Scientist: The target is bacterial aspartate 1-decarboxylase: MKRYLRAKLHNATVTGKELFYSGSIQLDPDLMDAVGFEPYEIVLVINLANAHRFETYINPGKRGSREVILQGGTARLGEVGDKLIIMSFVWAEALPDKPKVVFLGEGNRIEQ

The starting nanobody, numbered sequentially like the target, is: EVQLVESGGGLVQAGGSLRLSCVASGITISNHLLAWYRQPPGNERDWVATIFRDIITYADSVKGRFTVSRDNAKNTLYLQMNSLEPEDTATYYCWDNNTDIWGQGTLVTVSS

The two are predicted to dock like this:
């Protein structure tokens, strides 16, 4: 039994912060769907601007908005404009399917 | 120039079926996140369905009745609408997330 990378959303730009809200990372459901993220899934987040690494859960936001919002305590771990790597993992007995990886460009548009 | 053009709308009785098409020109949409939206008369635009790679997601109000598909050879997105209800009356739009381009829409009217 090993833990494998299941999904990665790369270069996600922080678009907002909500310090006085229950802690999470809020994502546009279109971005979630692109990598197969689910509501309340635990993810590891790496902030490329400051090298912080933290775990949080996913909270669905407004579909089509392209928003990535640091909520609650995670709002102290980044600033608007910071680039993030957001990853989820799976436990498996054998090598699972290749991880779902999506790269984002300007305005959190999907690139590949 | 890049264009999305919807077609296939019309008047149909409740319980009937329609198939909408969205033909893209000036871009290849095979790797894009594409969506159907609809705008009922006098109301806001509502999300209907999204397709990206092998992932298709539907709004609860259309699950089991609507089916999205894509024909990469024809550069075309489809929306098969079955068991239509008067509440499905709206202008239907296709949207390409990667380019942020909308089609001009096609009107669907469902009479009871």
């Amino acid at each position: 039994m090993k833990r494998y990378l299941r999904a990665k959303l790369h270069n996600a730009t922080v678009t907002g912060k909500e310090l006085f809200y229950s802690g999470s990372i809020q994502l546009d459901p279109d971005l979630m769907d692109a990598v197969g993220f689910e509501p309340y899934e635990i993810v590891l987040v790496i902030n490329l601007a400051n090298a912080h690494r933290f775990e949080t859960y996913i909270n669905p936001g407004k579909r089509g908005s392209r928003e990535v919002i640091l909520q609650g305590g995670t709002a102290r771990l980044g600033e608007v404009g910071d680039k993030l790597i957001i990853m989820s993992f799976v436990w498996a007995e054998a090598l699972p399917d290749k991880p779902k990886v999506v790269f984002l460009g300007e305005g959190n548009r999907i690139e590949q | 120039e890049v264009q999305l053009v919807e077609s296939g709308g019309g008047l149909v009785q409740a319980g009937g079926s329609l198939r909408l098409s969205c033909v893209a020109s000036g871009i290849t949409i095979s790797n894009h996140l594409l969506a159907w939206y609809r705008q009922p008369p006098g109301n806001e635009r509502d999300w209907v369905a999204t397709i990206f790679r092998d992932i298709i997601t539907y709004a609860d109000s259309v699950k089991g009745r609507f089916t999205v598909s894509r024909d990469n050879a024809k550069n075309t997105l489809y929306l098969q609408m079955n068991s239509l209800e008067p509440e499905d009356t709206a202008t239907y739009y296709c949207w390409d997330n990667n380019t942020d381009i909308w089609g001009q829409g096609t009107l669907v009217t469902v009479s009871s």

Colleague: All structures and binding outcomes here are computed predictions, not measurements.

Scientist: What happens with Arg53Ile in the binder's CDR2? That arginine hydrogen-bonds to the backbone of target Val101.

Colleague: Predicted binding is essentially unchanged, so the starting sequence remains the working design. Ile53 makes no lasting contact with the target, which suggests the arginine's bond contributes little.

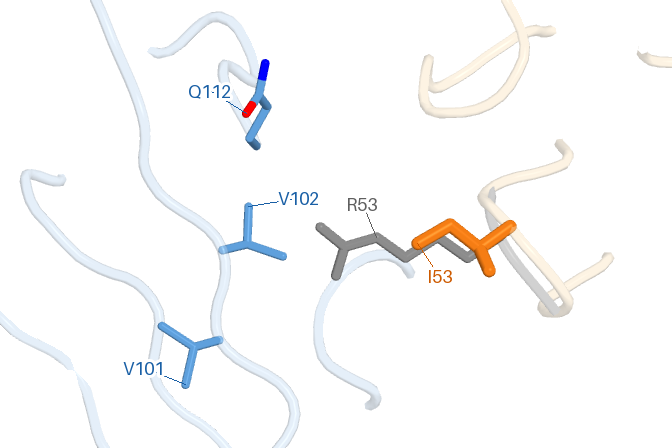
Arg53Ile near target Val101, Val102 and Gln112, with the old side chain gray, the new one orange and target residues blue. Dashes in these pictures mark polar contacts in a single prediction; the description keeps to bonds found in a majority of the models.

Scientist: And Ile55Asn/Thr99Glu? Ile55 in CDR2 rests against target Asp33, while Thr99 in CDR3 only grazes target Arg109.

Colleague: This mutant is predicted to improve binding and becomes the working design. Asn55 hydrogen-bonds to the backbone of Asp33, Glu99 still just brushes Arg109, and binder Asn97 gains a bond to the backbone of target Ile110. An amide may suit this polar patch of helix better than a hydrocarbon, but neither change can be credited separately.

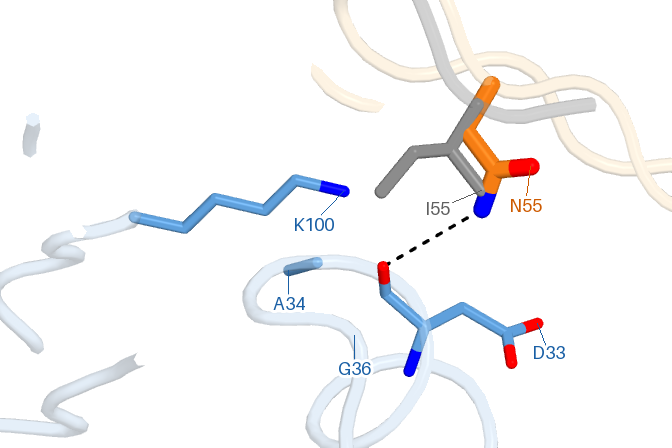
Ile55Asn beside target Asp33, Ala34, Gly36 and Lys100.

Scientist: Binder Asn97 in CDR3 now has that bond to Ile110, plus one from its own backbone to target Arg66. How does Asn97Leu fare?

Colleague: It is predicted to impair binding severely, and we keep Asn97. The mutant has no reliable placement on the target. Leucine is similar in size but has no polar group, so it may be a poor match for the exposed target backbone here.

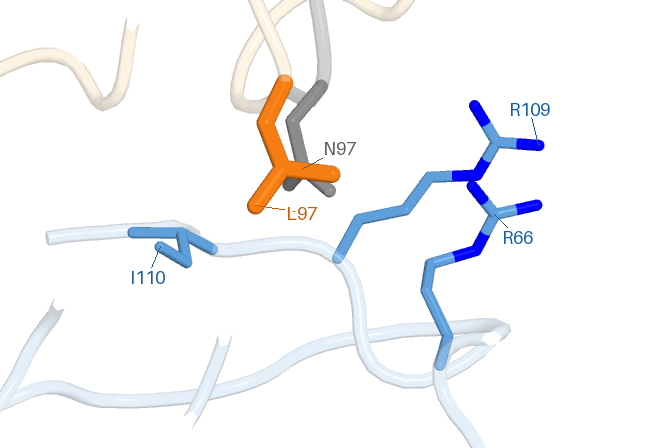
Asn97Leu with target Arg66, Arg109 and Ile110.

Scientist: Next door, binder Asn98 lies against target Ile110 and hydrogen-bonds to its backbone. What about Asn98Val?

Colleague: That too is predicted to impair binding greatly, so Asn98 stays. Val98 only skims target Arg109, Ile110 and Gln112. The likely reason is that a valine side chain cannot hydrogen-bond to the backbone of that strand.

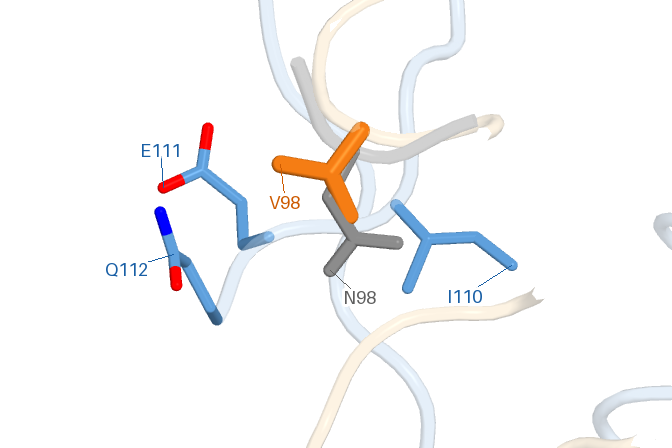
Asn98Val alongside target Ile110, Glu111 and Gln112.

Scientist: Take Thr50Asn/Glu99Trp. Thr50 in CDR2 hydrogen-bonds to target Asp30, and Glu99 has its faint contact with Arg109.

Colleague: The pair leaves predicted binding about level, and neither is kept. Asn50 bonds to both Asp30 and Asp33, while Trp99 finds no stable partner. Binder Arg53 gains bonds to the backbone of target Val101 and Gln112, and binder Thr57 settles against Asp33. Extra hydrogen bonds need not help, perhaps because these groups bond just as well to water.

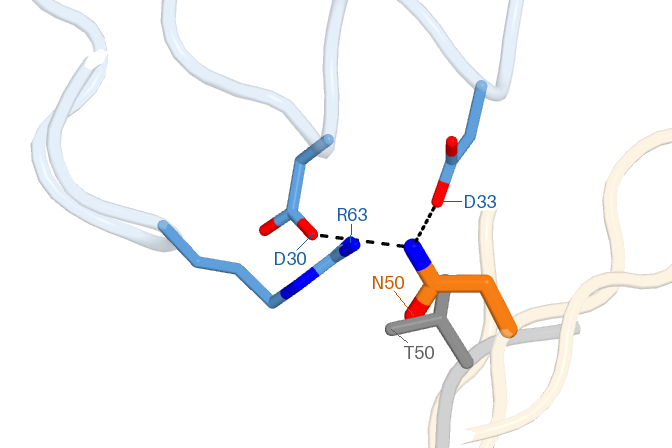
Thr50Asn near target Asp30, Asp33 and Arg63.

Scientist: In CDR1, binder Leu33 sits against target Asp30 and Ile110. What does Leu33Ile do?

Colleague: It is predicted to improve binding, and joins the working design. Ile33 touches the same residues, but the surroundings shift. Binder Thr57 gains contact with target Asp33, Asn97 leans on Arg66, and the Asn98 backbone bonds to Arg109. Meanwhile, binder Trp95 and Asp100 lose packing against Arg66, and Asn97 loses its Ile110 bond. These trades don't clearly explain the gain.

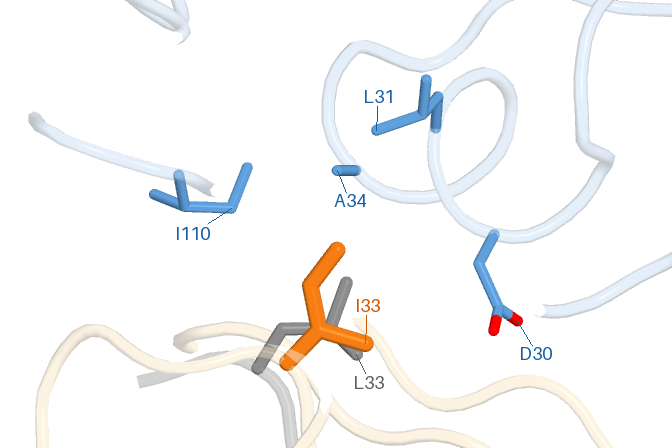
Leu33Ile among target Asp30, Leu31, Ala34 and Ile110.

Scientist: Then Ile33Tyr/Phe52Val? Ile33 meets Asp30 and Ile110, and Phe52 in CDR2 covers target Ala34, Val102 and Ile110.

Colleague: Together they are predicted to impair binding sharply, and both are dropped. No dependable bound arrangement emerges. Tyrosine may crowd position 33, or valine may be too short to cover the hydrophobic patch between the target's helix and strands. This mutant can't separate the two.

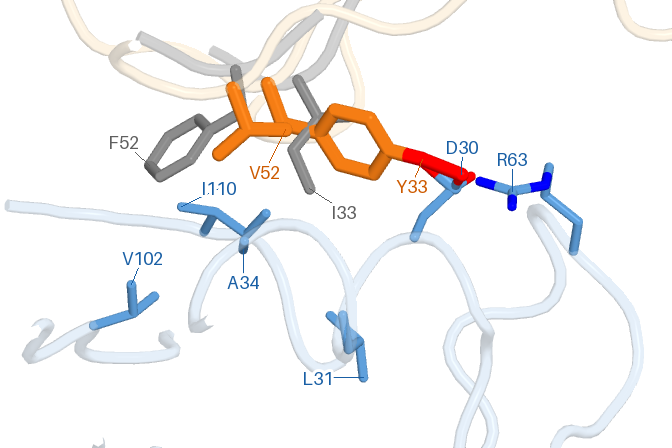
Ile33Tyr/Phe52Val with target Asp30, Leu31, Ala34, Arg63, Val102 and Ile110.

Scientist: What of Phe52Ala/Asn98Tyr? Phe52 lies on that patch, and Asn98 hydrogen-bonds to target Arg109 and the Ile110 backbone.

Colleague: The mutant is predicted to impair binding heavily, so the working design stands. How it would dock is uncertain. Alanine removes the ring from a hydrophobic surface, and tyrosine puts a bulky ring where a small amide meets the strand. Either could be responsible.

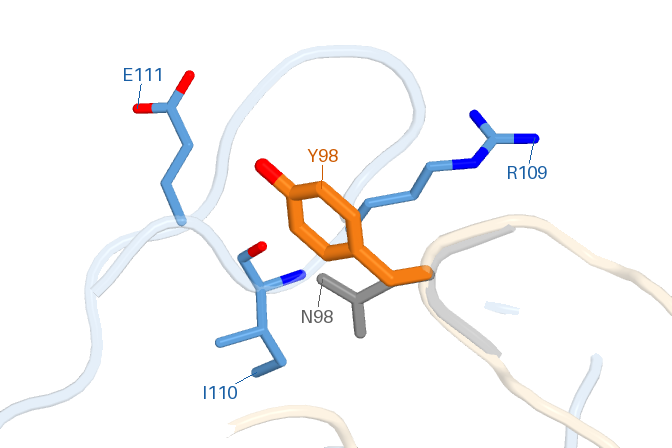
Asn98Tyr laid onto the earlier design's pose, beside target Arg109, Ile110 and Glu111.

Scientist: Back to binder Thr50 and its hydrogen bond with target Asp30. How does Thr50Arg come out?

Colleague: It is predicted to impair binding by a wide margin, and threonine stays. The model cannot place this mutant with any confidence. Arginine might seem a natural partner for aspartate, but threonine and asparagine both fit here, so it is plausibly too long. Repulsion from nearby target Arg63 could also contribute.

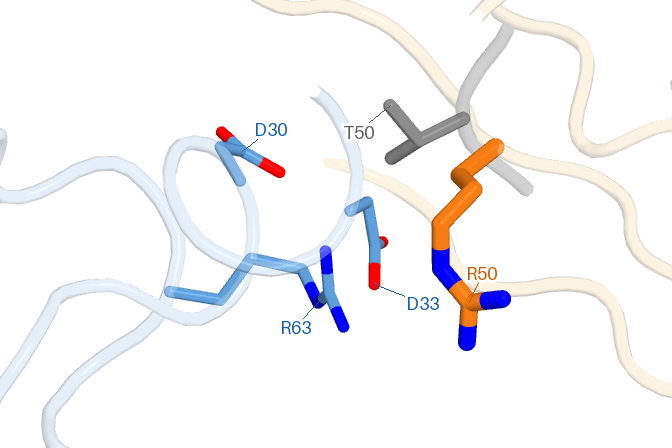
Thr50Arg near target Asp30, Asp33 and Arg63.

Scientist: And Asn97Tyr? Binder Asn97 currently rests against target Arg66 and bonds to it through its own backbone.

Colleague: This change is predicted to improve binding and is carried forward. Tyr97 keeps the backbone bond, nestles among target Asp30, Leu31, Arg66, Asn108, Arg109 and Ile110, and hydrogen-bonds to the backbone of Asn108. Binder Asn98 gains a backbone bond to Arg66 and contact with Arg109, though binder Asp100 loses its salt bridge to Arg66. The ring probably fills a pocket while the hydroxyl satisfies a polar group within it.

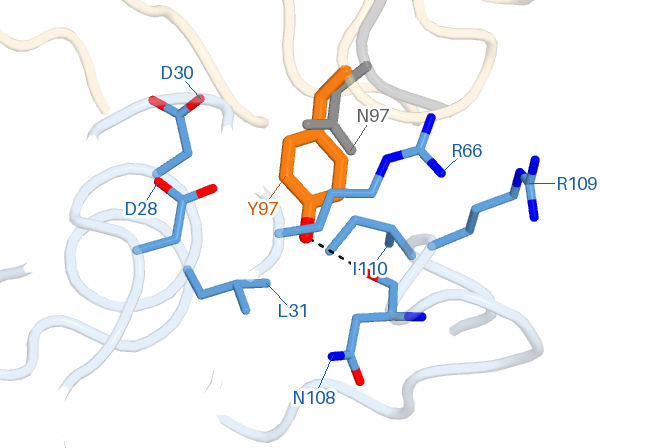
Asn97Tyr among target Asp28, Asp30, Leu31, Arg66, Asn108, Arg109 and Ile110.

Scientist: With Tyr97 reaching across that pocket to target Asn108, what does Tyr97Leu give?

Colleague: It is predicted to impair binding drastically, so Tyr97 is retained. As before with leucine here, there is no trustworthy model of the complex. Hydrophobic character alone seems insufficient, since leucine offers neither the flat ring nor a hydrogen-bonding tip.

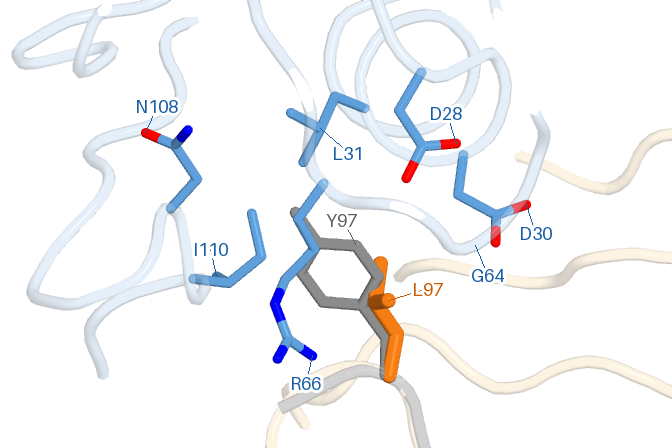
Tyr97Leu with target Asp28, Asp30, Leu31, Gly64, Arg66, Asn108 and Ile110.

Scientist: Consider His32Arg/Ile33Leu in CDR1. His32 has no persistent target contact, and Ile33 touches target Asp30 and Ile110.

Colleague: The combination is predicted to improve binding, making it the working design. Arg32 also stays clear of the target, Leu33 keeps the same partners, and binder Thr50 loses its bond to Asp30. The contacts don't account for the gain. Since Leu33Ile helped earlier, Arg32 may be acting indirectly, but it is never tested alone.

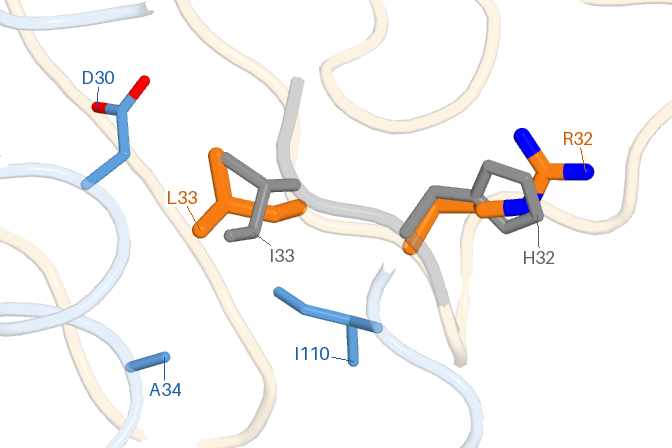
His32Arg/Ile33Leu with target Asp30, Ala34 and Ile110.

Scientist: What about Phe52Tyr, where the binder's phenylalanine covers target Ala34, Val102 and Ile110?

Colleague: Predicted binding hardly moves, and Phe52 remains. Tyr52 still lies against Ala34 and Ile110, though no longer Val102. The shared ring probably does the work, with no evident benefit from the hydroxyl.

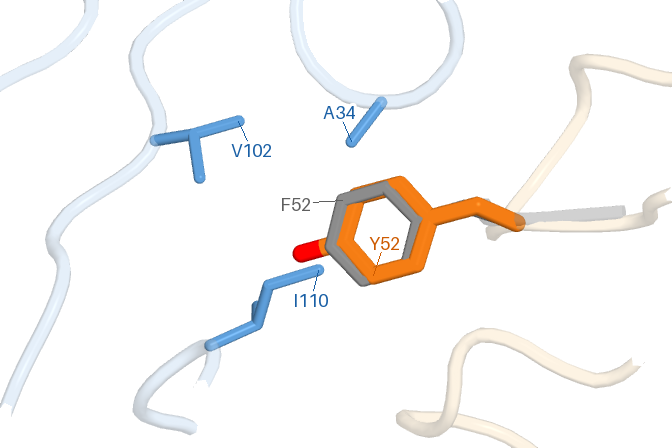
Phe52Tyr beside target Ala34, Val102 and Ile110.

Scientist: How about Tyr97Asn? Binder Tyr97 contacts target Asp30, Leu31, Arg66, Arg109 and Ile110, with hydrogen bonds to Arg66 and the Asn108 backbone.

Colleague: Restoring asparagine is predicted to impair binding substantially, so tyrosine stays. Asn97 retains only the backbone bond to Arg66, and binder Asn98 loses its own bond to that residue. The binder regains the Thr50 bond to Asp30 and the Asp100 salt bridge to Arg66, but these apparently cannot make up for vacating the pocket.

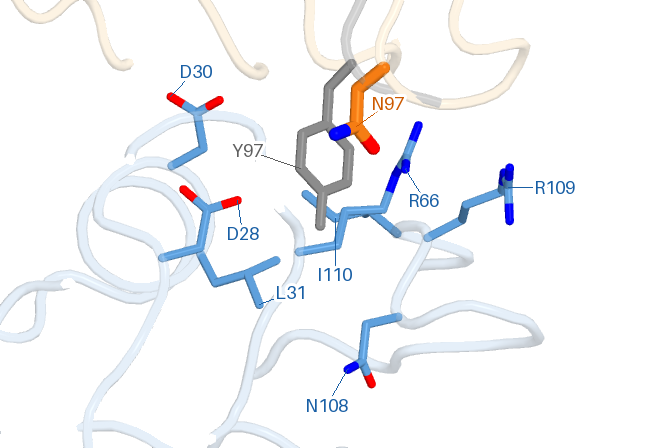
Tyr97Asn among target Asp28, Asp30, Leu31, Arg66, Asn108, Arg109 and Ile110.

Scientist: Binder Glu99 now just brushes target Arg66. What is the effect of Glu99Asp?

Colleague: There is no appreciable difference in predicted binding, and Glu99 is kept. The shorter Asp99 holds no regular contact with the target. Like the earlier tryptophan, it suggests this position is peripheral.

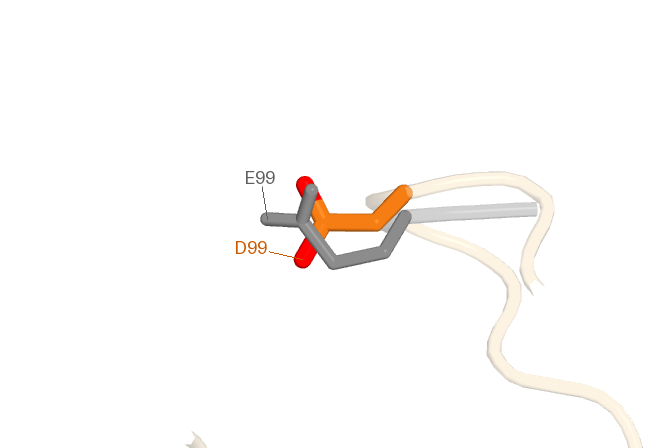
Glu99Asp, with no target residue close enough to be drawn.

Scientist: And Phe52Ile/Asn98Tyr? Phe52 covers its hydrophobic patch, while Asn98 rests against target Arg109, bonds through its backbone to Arg66 and Arg109, and bonds to the Ile110 backbone.

Colleague: This mutant is predicted to impair binding severely and is set aside. It yields no convincing docked structure. Isoleucine is hydrophobic but may not cover what a ring does, and tyrosine may disrupt the bonding at 98. Again, the blame can't be divided.

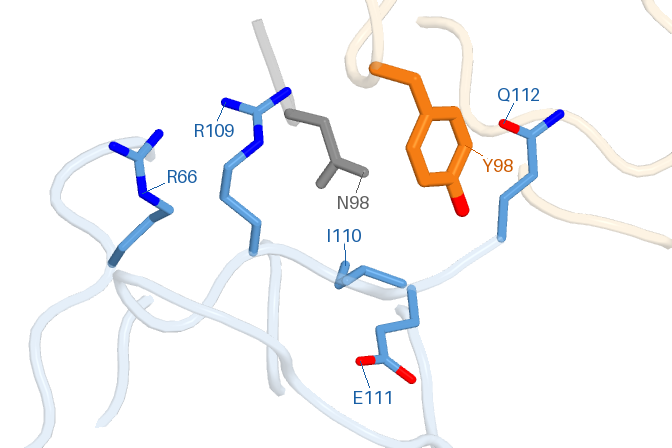
Asn98Tyr near target Arg66, Arg109, Ile110, Glu111 and Gln112.

Scientist: Which design comes out best overall?

Colleague: The working design, carrying His32Arg/Ile55Asn/Asn97Tyr/Thr99Glu, with position 33 back to leucine. It is predicted to improve binding greatly over the start, and its interface is modelled confidently. Its sequence is: EVQLVESGGGLVQAGGSLRLSCVASGITISNRLLAWYRQPPGNERDWVATIFRDNITYADSVKGRFTVSRDNAKNTLYLQMNSLEPEDTATYYCWDYNEDIWGQGTLVTVSS

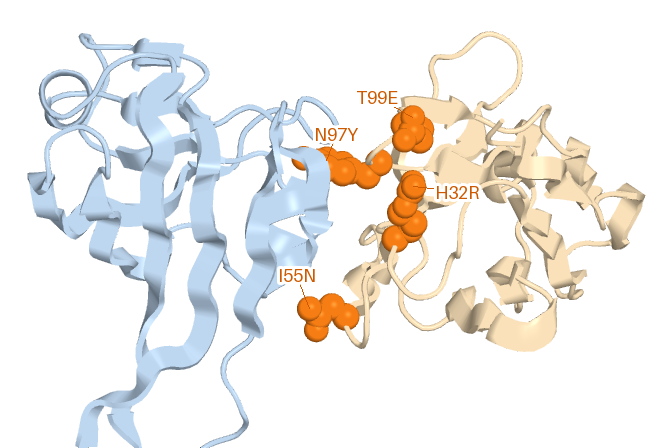
The whole final complex, with the target pale blue, the binder pale orange and side chains that differ from the start shown as orange spheres.

Scientist: So what does this target want from a binder?

Colleague: The predictions favor tyrosine at binder position 97, filling the pocket around target Leu31, Arg66 and Ile110 and bonding to the Asn108 backbone. Beside it, they favor asparagine at 98, hydrogen-bonded along the target's strand. Position 52 appears to need an aromatic ring over Ala34 and Ile110, although smaller residues appear there only alongside other changes. Leucine or isoleucine suits 33, and small polar residues suit 50 and probably 55, facing the acidic helix. Binder Trp47, Thr57 and Trp95 complete the interface at target Arg63, Asp33 and Gly64, but are untested. Positions 53 and 99 look tolerant.

The predictions argue against leucine or a return to asparagine at 97, valine at 98 and arginine at 50, and against shrinking 52 while enlarging 33 or 98. Overall, they favor well-fitted rings and bonds to the target's backbone over simply pairing opposite charges.